Fitting an antibody Fv to glycine cleavage system H protein

How do you cover a surface that mixes carboxylates with small hydrophobic side chains and exposed backbone? Burying a polar group costs it its water, so a binder has to offer something in return. That was the problem posed by the strands and loops of this site on glycine cleavage system H protein from Sordariomycetes.

Target: MIKRYTQDHEWIDLSADRKRATIGVSEYAAKELGDVVYVELPIVGEVIEQGDAMGAVESVKSASDINAPIRCKITDGNSTLEAKPSTINDVPEDDSNGGGWIAKVEVDETGAKQFDELMDAEAYKAFITE

Starting Fv: VH: QVQLQESGPGLVKPSETLSLTCTVSGFSISNLAVHWVRQAPGKGLEWLGVIYWNGLTRYNTPFTSRLTISVDTSKNQFSLKLSSVTAADTAVYYCARRRFLLLIHWGQGTLVTVSS VL: EIVLTQSPDFQSVTPKEKVTITCRASQSVGNQLHWYQQKPDQSPKLLIKHASTLLSGIPSRFSGSGSGTDFTLTINSLEAEDAATYYCQQNFESLRTFGQGTKLEIK

In silico complex, binder last:
Amino acid sequence: MIKRYTQDHEWIDLSADRKRATIGVSEYAAKELGDVVYVELPIVGEVIEQGDAMGAVESVKSASDINAPIRCKITDGNSTLEAKPSTINDVPEDDSNGGGWIAKVEVDETGAKQFDELMDAEAYKAFITE
Amino acid sequence: QVQLQESGPGLVKPSETLSLTCTVSGFSISNLAVHWVRQAPGKGLEWLGVIYWNGLTRYNTPFTSRLTISVDTSKNQFSLKLSSVTAADTAVYYCARRRFLLLIHWGQGTLVTVSS
Amino acid sequence: EIVLTQSPDFQSVTPKEKVTITCRASQSVGNQLHWYQQKPDQSPKLLIKHASTLLSGIPSRFSGSGSGTDFTLTINSLEAEDAATYYCQQNFESLRTFGQGTKLEIK
Repeated sequence: MIKRYTQDHEWIDLSADRKRATIGVSEYAAKELGDVVYVELPIVGEVIEQGDAMGAVESVKSASDINAPIRCKITDGNSTLEAKPSTINDVPEDDSNGGGWIAKVEVDETGAKQFDELMDAEAYKAFITE
Repeated sequence: QVQLQESGPGLVKPSETLSLTCTVSGFSISNLAVHWVRQAPGKGLEWLGVIYWNGLTRYNTPFTSRLTISVDTSKNQFSLKLSSVTAADTAVYYCARRRFLLLIHWGQGTLVTVSS
Repeated sequence: EIVLTQSPDFQSVTPKEKVTITCRASQSVGNQLHWYQQKPDQSPKLLIKHASTLLSGIPSRFSGSGSGTDFTLTINSLEAEDAATYYCQQNFESLRTFGQGTKLEIK
């Protein structure tokens, strides 16, 4: 499992076989949003191009799209966020059961190449501190 | 497949309460945010507010004291009440479904005239 | 409250002309600026999302550009069916706002 980040503060954690991934918002994004009160989950079965919206998050002060870090096909949305959207604030980068992940996806060769161009954790840390 | 239809009285007297219903079909409302937008004759679009599935509402600032938006999950209906109306509240009223922060599905609109 | 100011308010246009409509936001909205078309007696229709992305089924003569505070809707080679009122809308804040509208009429 290898985690990378976008300039829009999404994370994606790619499986070892590079065919599946989990996607969510970074801890930095969750902090900047404030208290999350609503999540619009992705539509299972959709193929989404890199940078297109796959979901949305609304907090007490603002709203933001969640954009696909790579081309991917949605296989699951985190339905626990419907009842408890604040899980995103509590554990935004936890991809386990009870974590704040947003989507699970299938990844094709195009998506896997796009993943390789995303920021790793050290590059992302430098990006958010500049 | 998604359809929204506004309904309510076409005429409301000044100082009374305007009441509208938005009936939604073609999907479950359990994953839905519905917006209300109005348009005075010959004028532009004015966002009134939103209600989320969990009952949370947000209202445009001029309407916070007069506007109530609600949902009835047993009837797949959203409601708008605007109190203390004047002629300035004469408009076509729309409900619209949000998808990923975008207002994609709009009802046909219903004209409400405020007149004695 | 984020105020969106469109220009012009009204324009009489000839078919096949290039038309440019602007929208200026009172503060940055990033790319959270969208364009709607409303024909007479019809509900608004979303044309362009996120400043520049055309929705499926929208003719390629429509394009959008800009970010932050200054945005442009362009119609390359206007057609008669494009006579309508155009609105920009932001959802950067939870309190959504529309521009005042730009009405295009055919000469």

The structures and the effect of each edit were computed, not measured. Numbering is sequential along each chain, and binder residues are marked VH or VL.

The first variant, VH Leu56 to Asp with VH Arg99 to Ser, gave a predicted loss against the start. Neither design could be placed reliably on the target, though added negative charge may have suited this acidic site poorly.

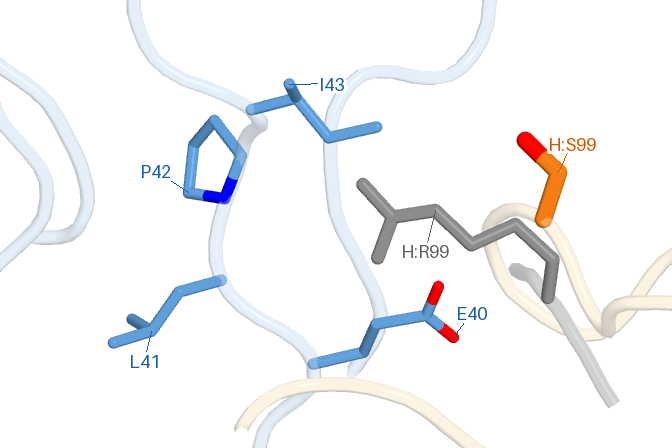
VH Arg99 (gray) to Ser (orange), with target Glu40, Leu41, Pro42 and Ile43 in blue. Dashes in these pictures mark polar contacts in a single prediction; the text counts only contacts that most of the models share.

VH Arg58 to Glu with VH Arg98 to Tyr also brought a predicted loss. The binding mode stayed uncertain, but removing two arginines and adding an acid fitted the same possible explanation.

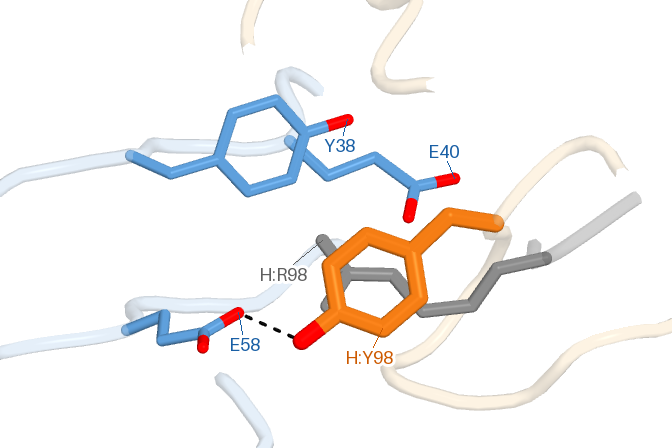
VH Arg98 to Tyr, with target Tyr38, Glu40 and Glu58.

VH Phe100 to Leu, VL Asn91 to Ser and VL Phe92 to His produced a large predicted gain and became the best design so far. A well-defined complex appeared, with VH Leu100 in CDR-H3 lying against target Ala53 and Gly55 and hydrogen bonding through its backbone to target Glu40. Both new VL residues only grazed the target. Leucine plausibly suited that patch of small residues, but its contribution was not isolated.

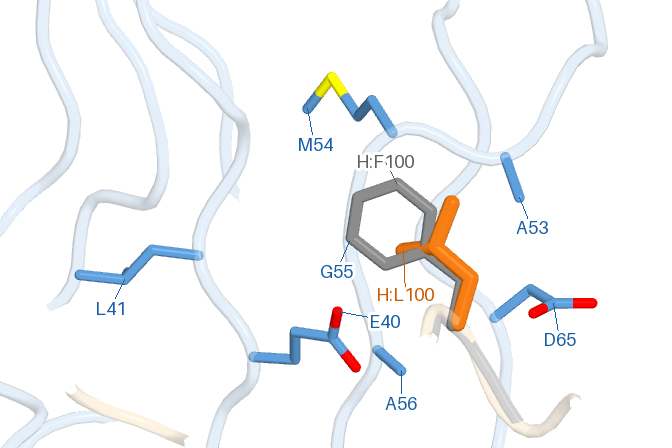
VH Phe100 to Leu, with target Glu40, Ala53 and Gly55.

Adding VH Trp53 to Asp and VL Glu93 to Ser gave a predicted gain, and both were kept. VH position 53 still only brushed target Tyr38, while VL Ser93 just reached target Lys61 and Ser62. Elsewhere, VH Arg98 gained a salt bridge to target Glu40, and VH Asn31 and VL Ser94 lost hydrogen bonds. The benefit may have been indirect.

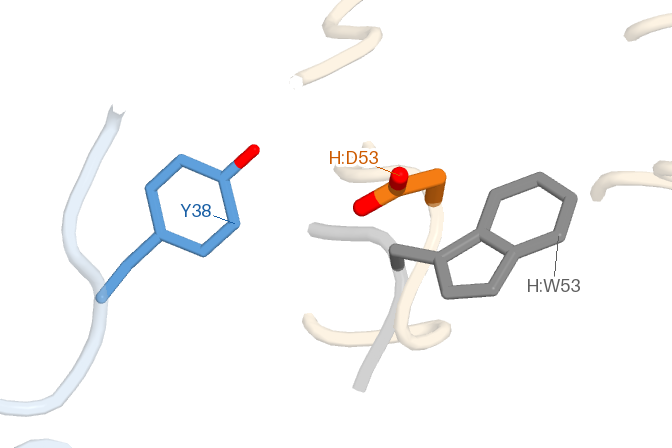
VH Trp53 to Asp, beside target Tyr38.

VH Arg58 to Glu, VH Arg98 to Asn and VL His92 to Val caused a large predicted loss. VH Arg98 had formed salt bridges with target Glu40 and Glu58, whereas asparagine offered only a hydrogen bond to the latter. VH Arg99 also lost its bridge to target Glu46. VH Glu58 rested on target Val60, and VL Val92 preserved the backbone bond to target Ala63, so weaker charge pairing seemed the likeliest cause.

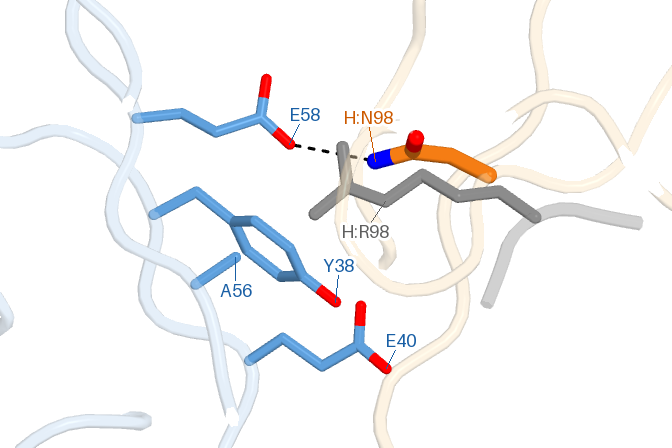
VH Arg98 to Asn, with target Tyr38, Glu40, Ala56 and Glu58.

VH Ala33 to Pro with VL Arg96 to Val yielded a predicted gain and became the best design so far. Proline met target Tyr38, where alanine had made no lasting contact. Valine gave up the VL Arg96 salt bridge to target Glu58, perhaps affordably because VH Arg98 still paired with that acid, though no longer with target Glu40. Meanwhile, VH Arg58 settled against target Val60, and VL Ser94 gained hydrogen bonds to the backbone of target Ser59 and Ser62.

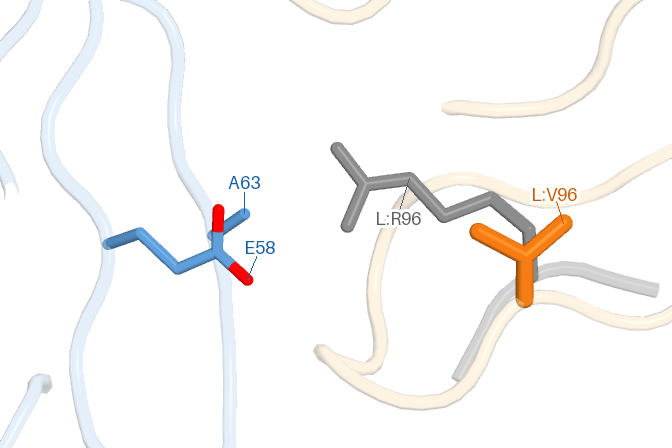
VL Arg96 to Val, with target Glu58 and Ala63.

With VH Leu101 to Ile and VL Ser93 to Leu, the result was a large predicted loss. Isoleucine covered target Ala56, Ala63, Ser64 and Asp65 just as leucine had, and VL position 93 stayed peripheral. The contacts did not explain the drop.

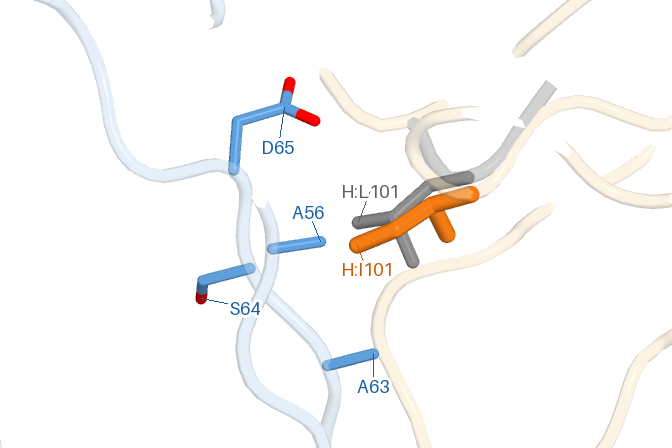
VH Leu101 to Ile, with target Ala56, Ala63, Ser64 and Asp65.

VH Tyr52 to Phe, VH Asp53 to Glu and VH Arg58 to Asn left the prediction essentially unchanged and were not kept. Phenylalanine lost the hydroxyl's bond to target Glu58 but still lay against it and target Tyr38. VH Glu53 made fuller contact with that tyrosine, while VH Asn58 let go of target Val60. The lost contacts were apparently dispensable or compensated.

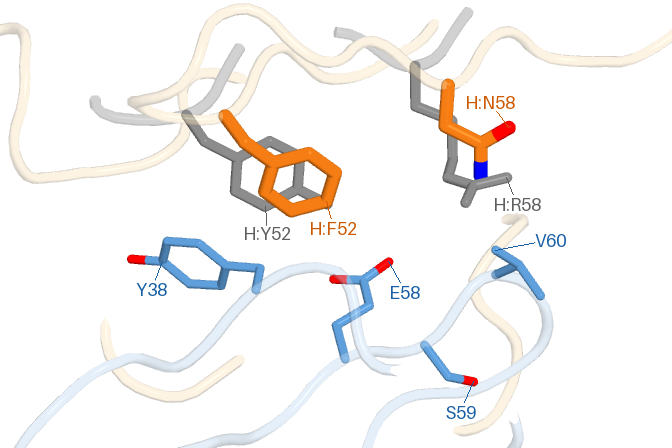
VH Tyr52 to Phe and VH Arg58 to Asn, with target Tyr38, Glu58, Ser59 and Val60.

VH Tyr52 to Arg with VL Ser91 to Ile led to a large predicted loss. The Fv shifted: in place of a ring against target Tyr38 and Glu58, the arginine reached target Asp8 and the backbone of target Gly51. Contacts with target Val37 and Val60 disappeared, and VL Ile91 found no stable partner. The ring may have helped hold the original orientation.

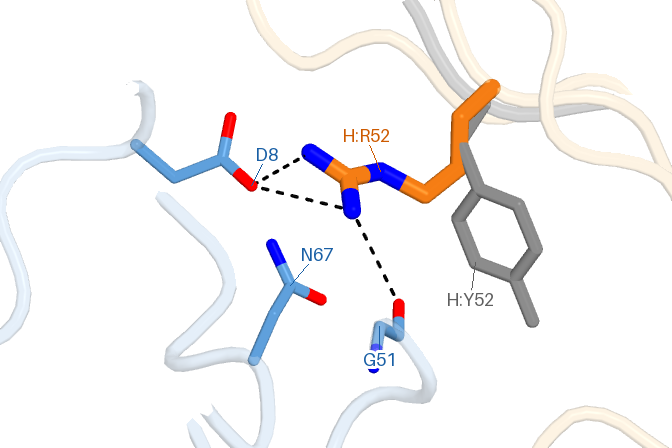
VH Tyr52 to Arg, the old binder overlaid on the new pose, with target Asp8, Gly51 and Asn67.

VH Asn31 to Arg with VL Ser94 to Thr was about neutral in prediction and was set aside. VH position 31 lost its backbone bond to target Tyr38. Threonine dropped serine's hydrogen bonds to target Glu58, Ser59 and Ser62, but retained the backbone bond to target Lys61 and close packing, which may have sufficed.

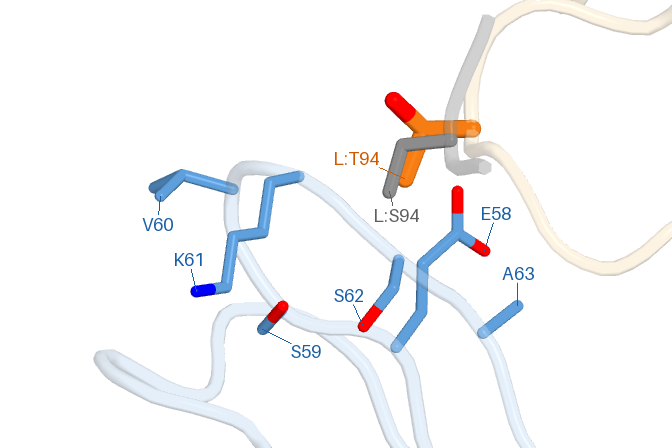
VL Ser94 to Thr, with target Glu58 through Ala63.

Combining VH Arg58 to Leu, VH Leu101 to Asn and VL Ser91 to Phe gave a large predicted loss. VH Asn101 traded leucine's broad packing for a hydrogen bond to the backbone of target Ser64, probably a poor exchange beside two alanines. VH Leu58 lost hold of target Val60, and the bridge from VH Arg99 to target Glu46 broke. New packing of VL Phe91 on target Ala63 did not make up the difference.

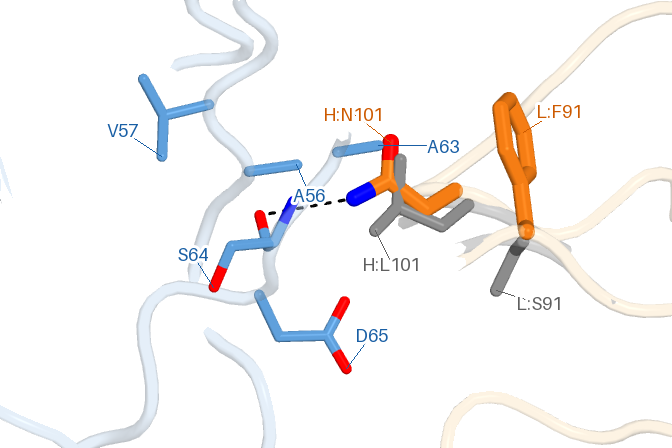
VH Leu101 to Asn and VL Ser91 to Phe, with target Ala56, Ala63, Ser64 and Asp65.

VH Asn54 to Tyr, VH Leu100 to Phe and VL Ser94 to Val also came out as a large predicted loss. Both rings added packing, VH Tyr54 on target Tyr38 and VH Phe100 on target Glu40 and Met54. However, valine lacked serine's hydroxyl bonds, and VL Gln32 lost its bond to target Asp65. Since valine's contacts matched those of the tolerated threonine, aromatic bulk may have shared the blame.

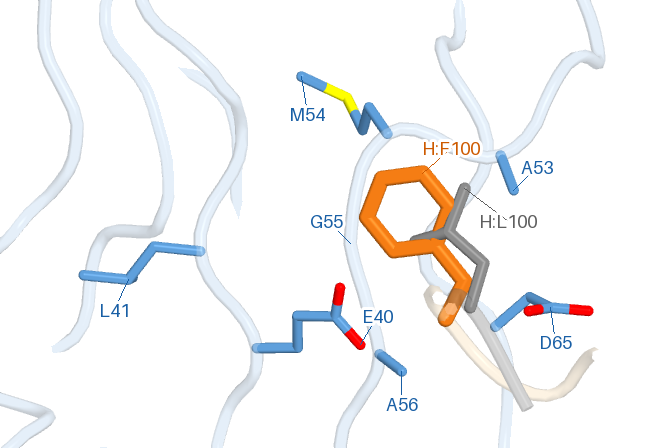
VH Leu100 to Phe, with target Glu40, Ala53, Met54 and Gly55.

For VH Tyr52 to Trp, VH Arg98 to Asn and VH Arg99 to Tyr, the predicted loss was large. No reliable binding mode remained. The arginines had between them paired with target Glu40, Glu46 and Glu58, which neutral replacements could not do, and tryptophan may also have crowded the space beside target Tyr38.

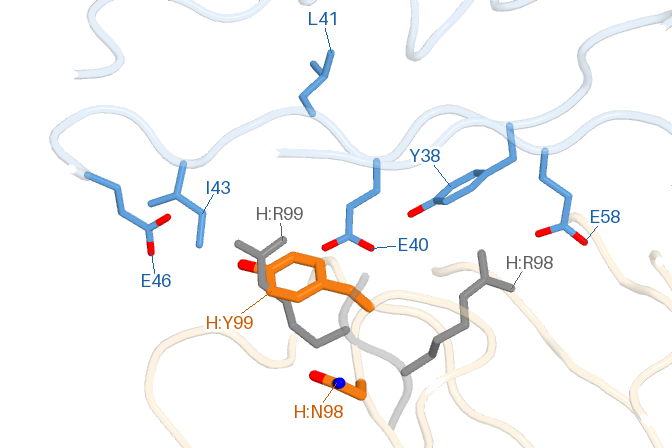
VH Arg99 to Tyr and VH Arg98 to Asn, overlaid on the earlier pose, with target Glu40, Glu46 and Glu58.

VL His92 to Trp with VL Ser94 to Leu registered a predicted loss. Tryptophan kept the backbone bond to target Ala63, but leucine lost all of serine's hydrogen bonds and only leaned on target Glu58. VH contacts with target Val37 and Val60 went too, suggesting leucine was too bulky beside this loop.

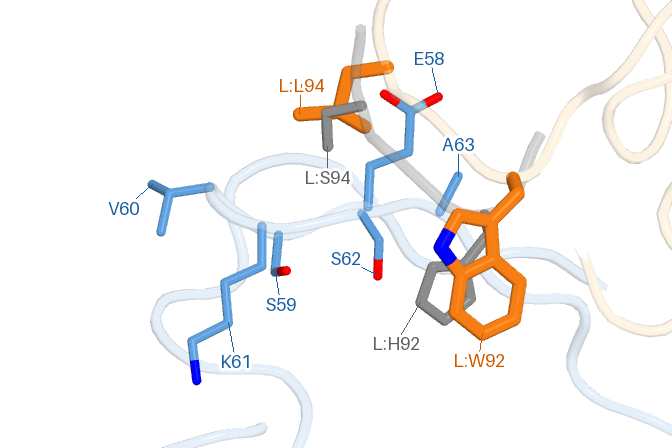
VL Ser94 to Leu and VL His92 to Trp, with target Glu58 through Ala63.

VH Leu100 to Tyr with VL Ser91 to Val ended in a large predicted loss, and the Fv could no longer be placed reliably. Leucine had fitted against target Ala53 and Gly55, and serine had just reached target Ala63. Either larger replacement could have spoiled that fit.

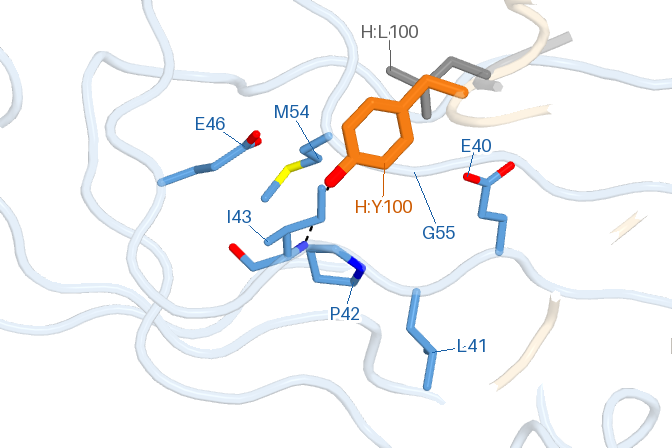
VH Leu100 to Tyr, with target Glu40, Ile43, Met54 and Gly55.

The best design overall was the sixth variant, a large predicted gain over the start with a confidently modelled interface. It carried VH Pro33, Asp53 and Leu100, plus VL Ser91, His92, Ser93 and Val96.

Final Fv: VH: QVQLQESGPGLVKPSETLSLTCTVSGFSISNLPVHWVRQAPGKGLEWLGVIYDNGLTRYNTPFTSRLTISVDTSKNQFSLKLSSVTAADTAVYYCARRRLLLLIHWGQGTLVTVSS VL: EIVLTQSPDFQSVTPKEKVTITCRASQSVGNQLHWYQQKPDQSPKLLIKHASTLLSGIPSRFSGSGSGTDFTLTINSLEAEDAATYYCQQSHSSLVTFGQGTKLEIK

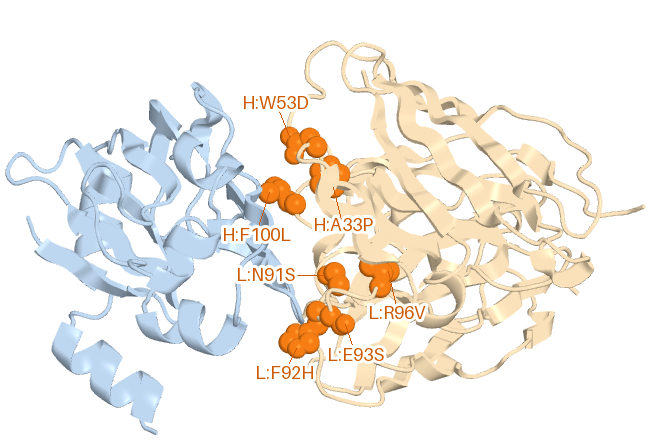
The final complex, target pale blue and binder pale orange, with side chains that differ from the start as orange spheres.

The predictions favored a CDR-H3 that combined charge with aliphatic packing: VH Arg98 and Arg99 for target Glu40, Glu46 and Glu58, and VH Leu100 and Leu101 for the alanine-rich patch. Around it, they favored VH Pro33 and a tyrosine or phenylalanine at VH 52 against target Tyr38, and a small hydroxyl residue at VL 94 beside target Lys61. VL Gln32 and His50 hydrogen bonded to target Asp65, and VL 92 held target Ala63 through its backbone.

What the predictions disfavored, always in combination with other edits, was removing the CDR-H3 arginines, putting an aromatic at VH 100, replacing VH Leu101, using arginine or tryptophan at VH 52, or placing larger hydrophobic side chains at VL 91 or 94.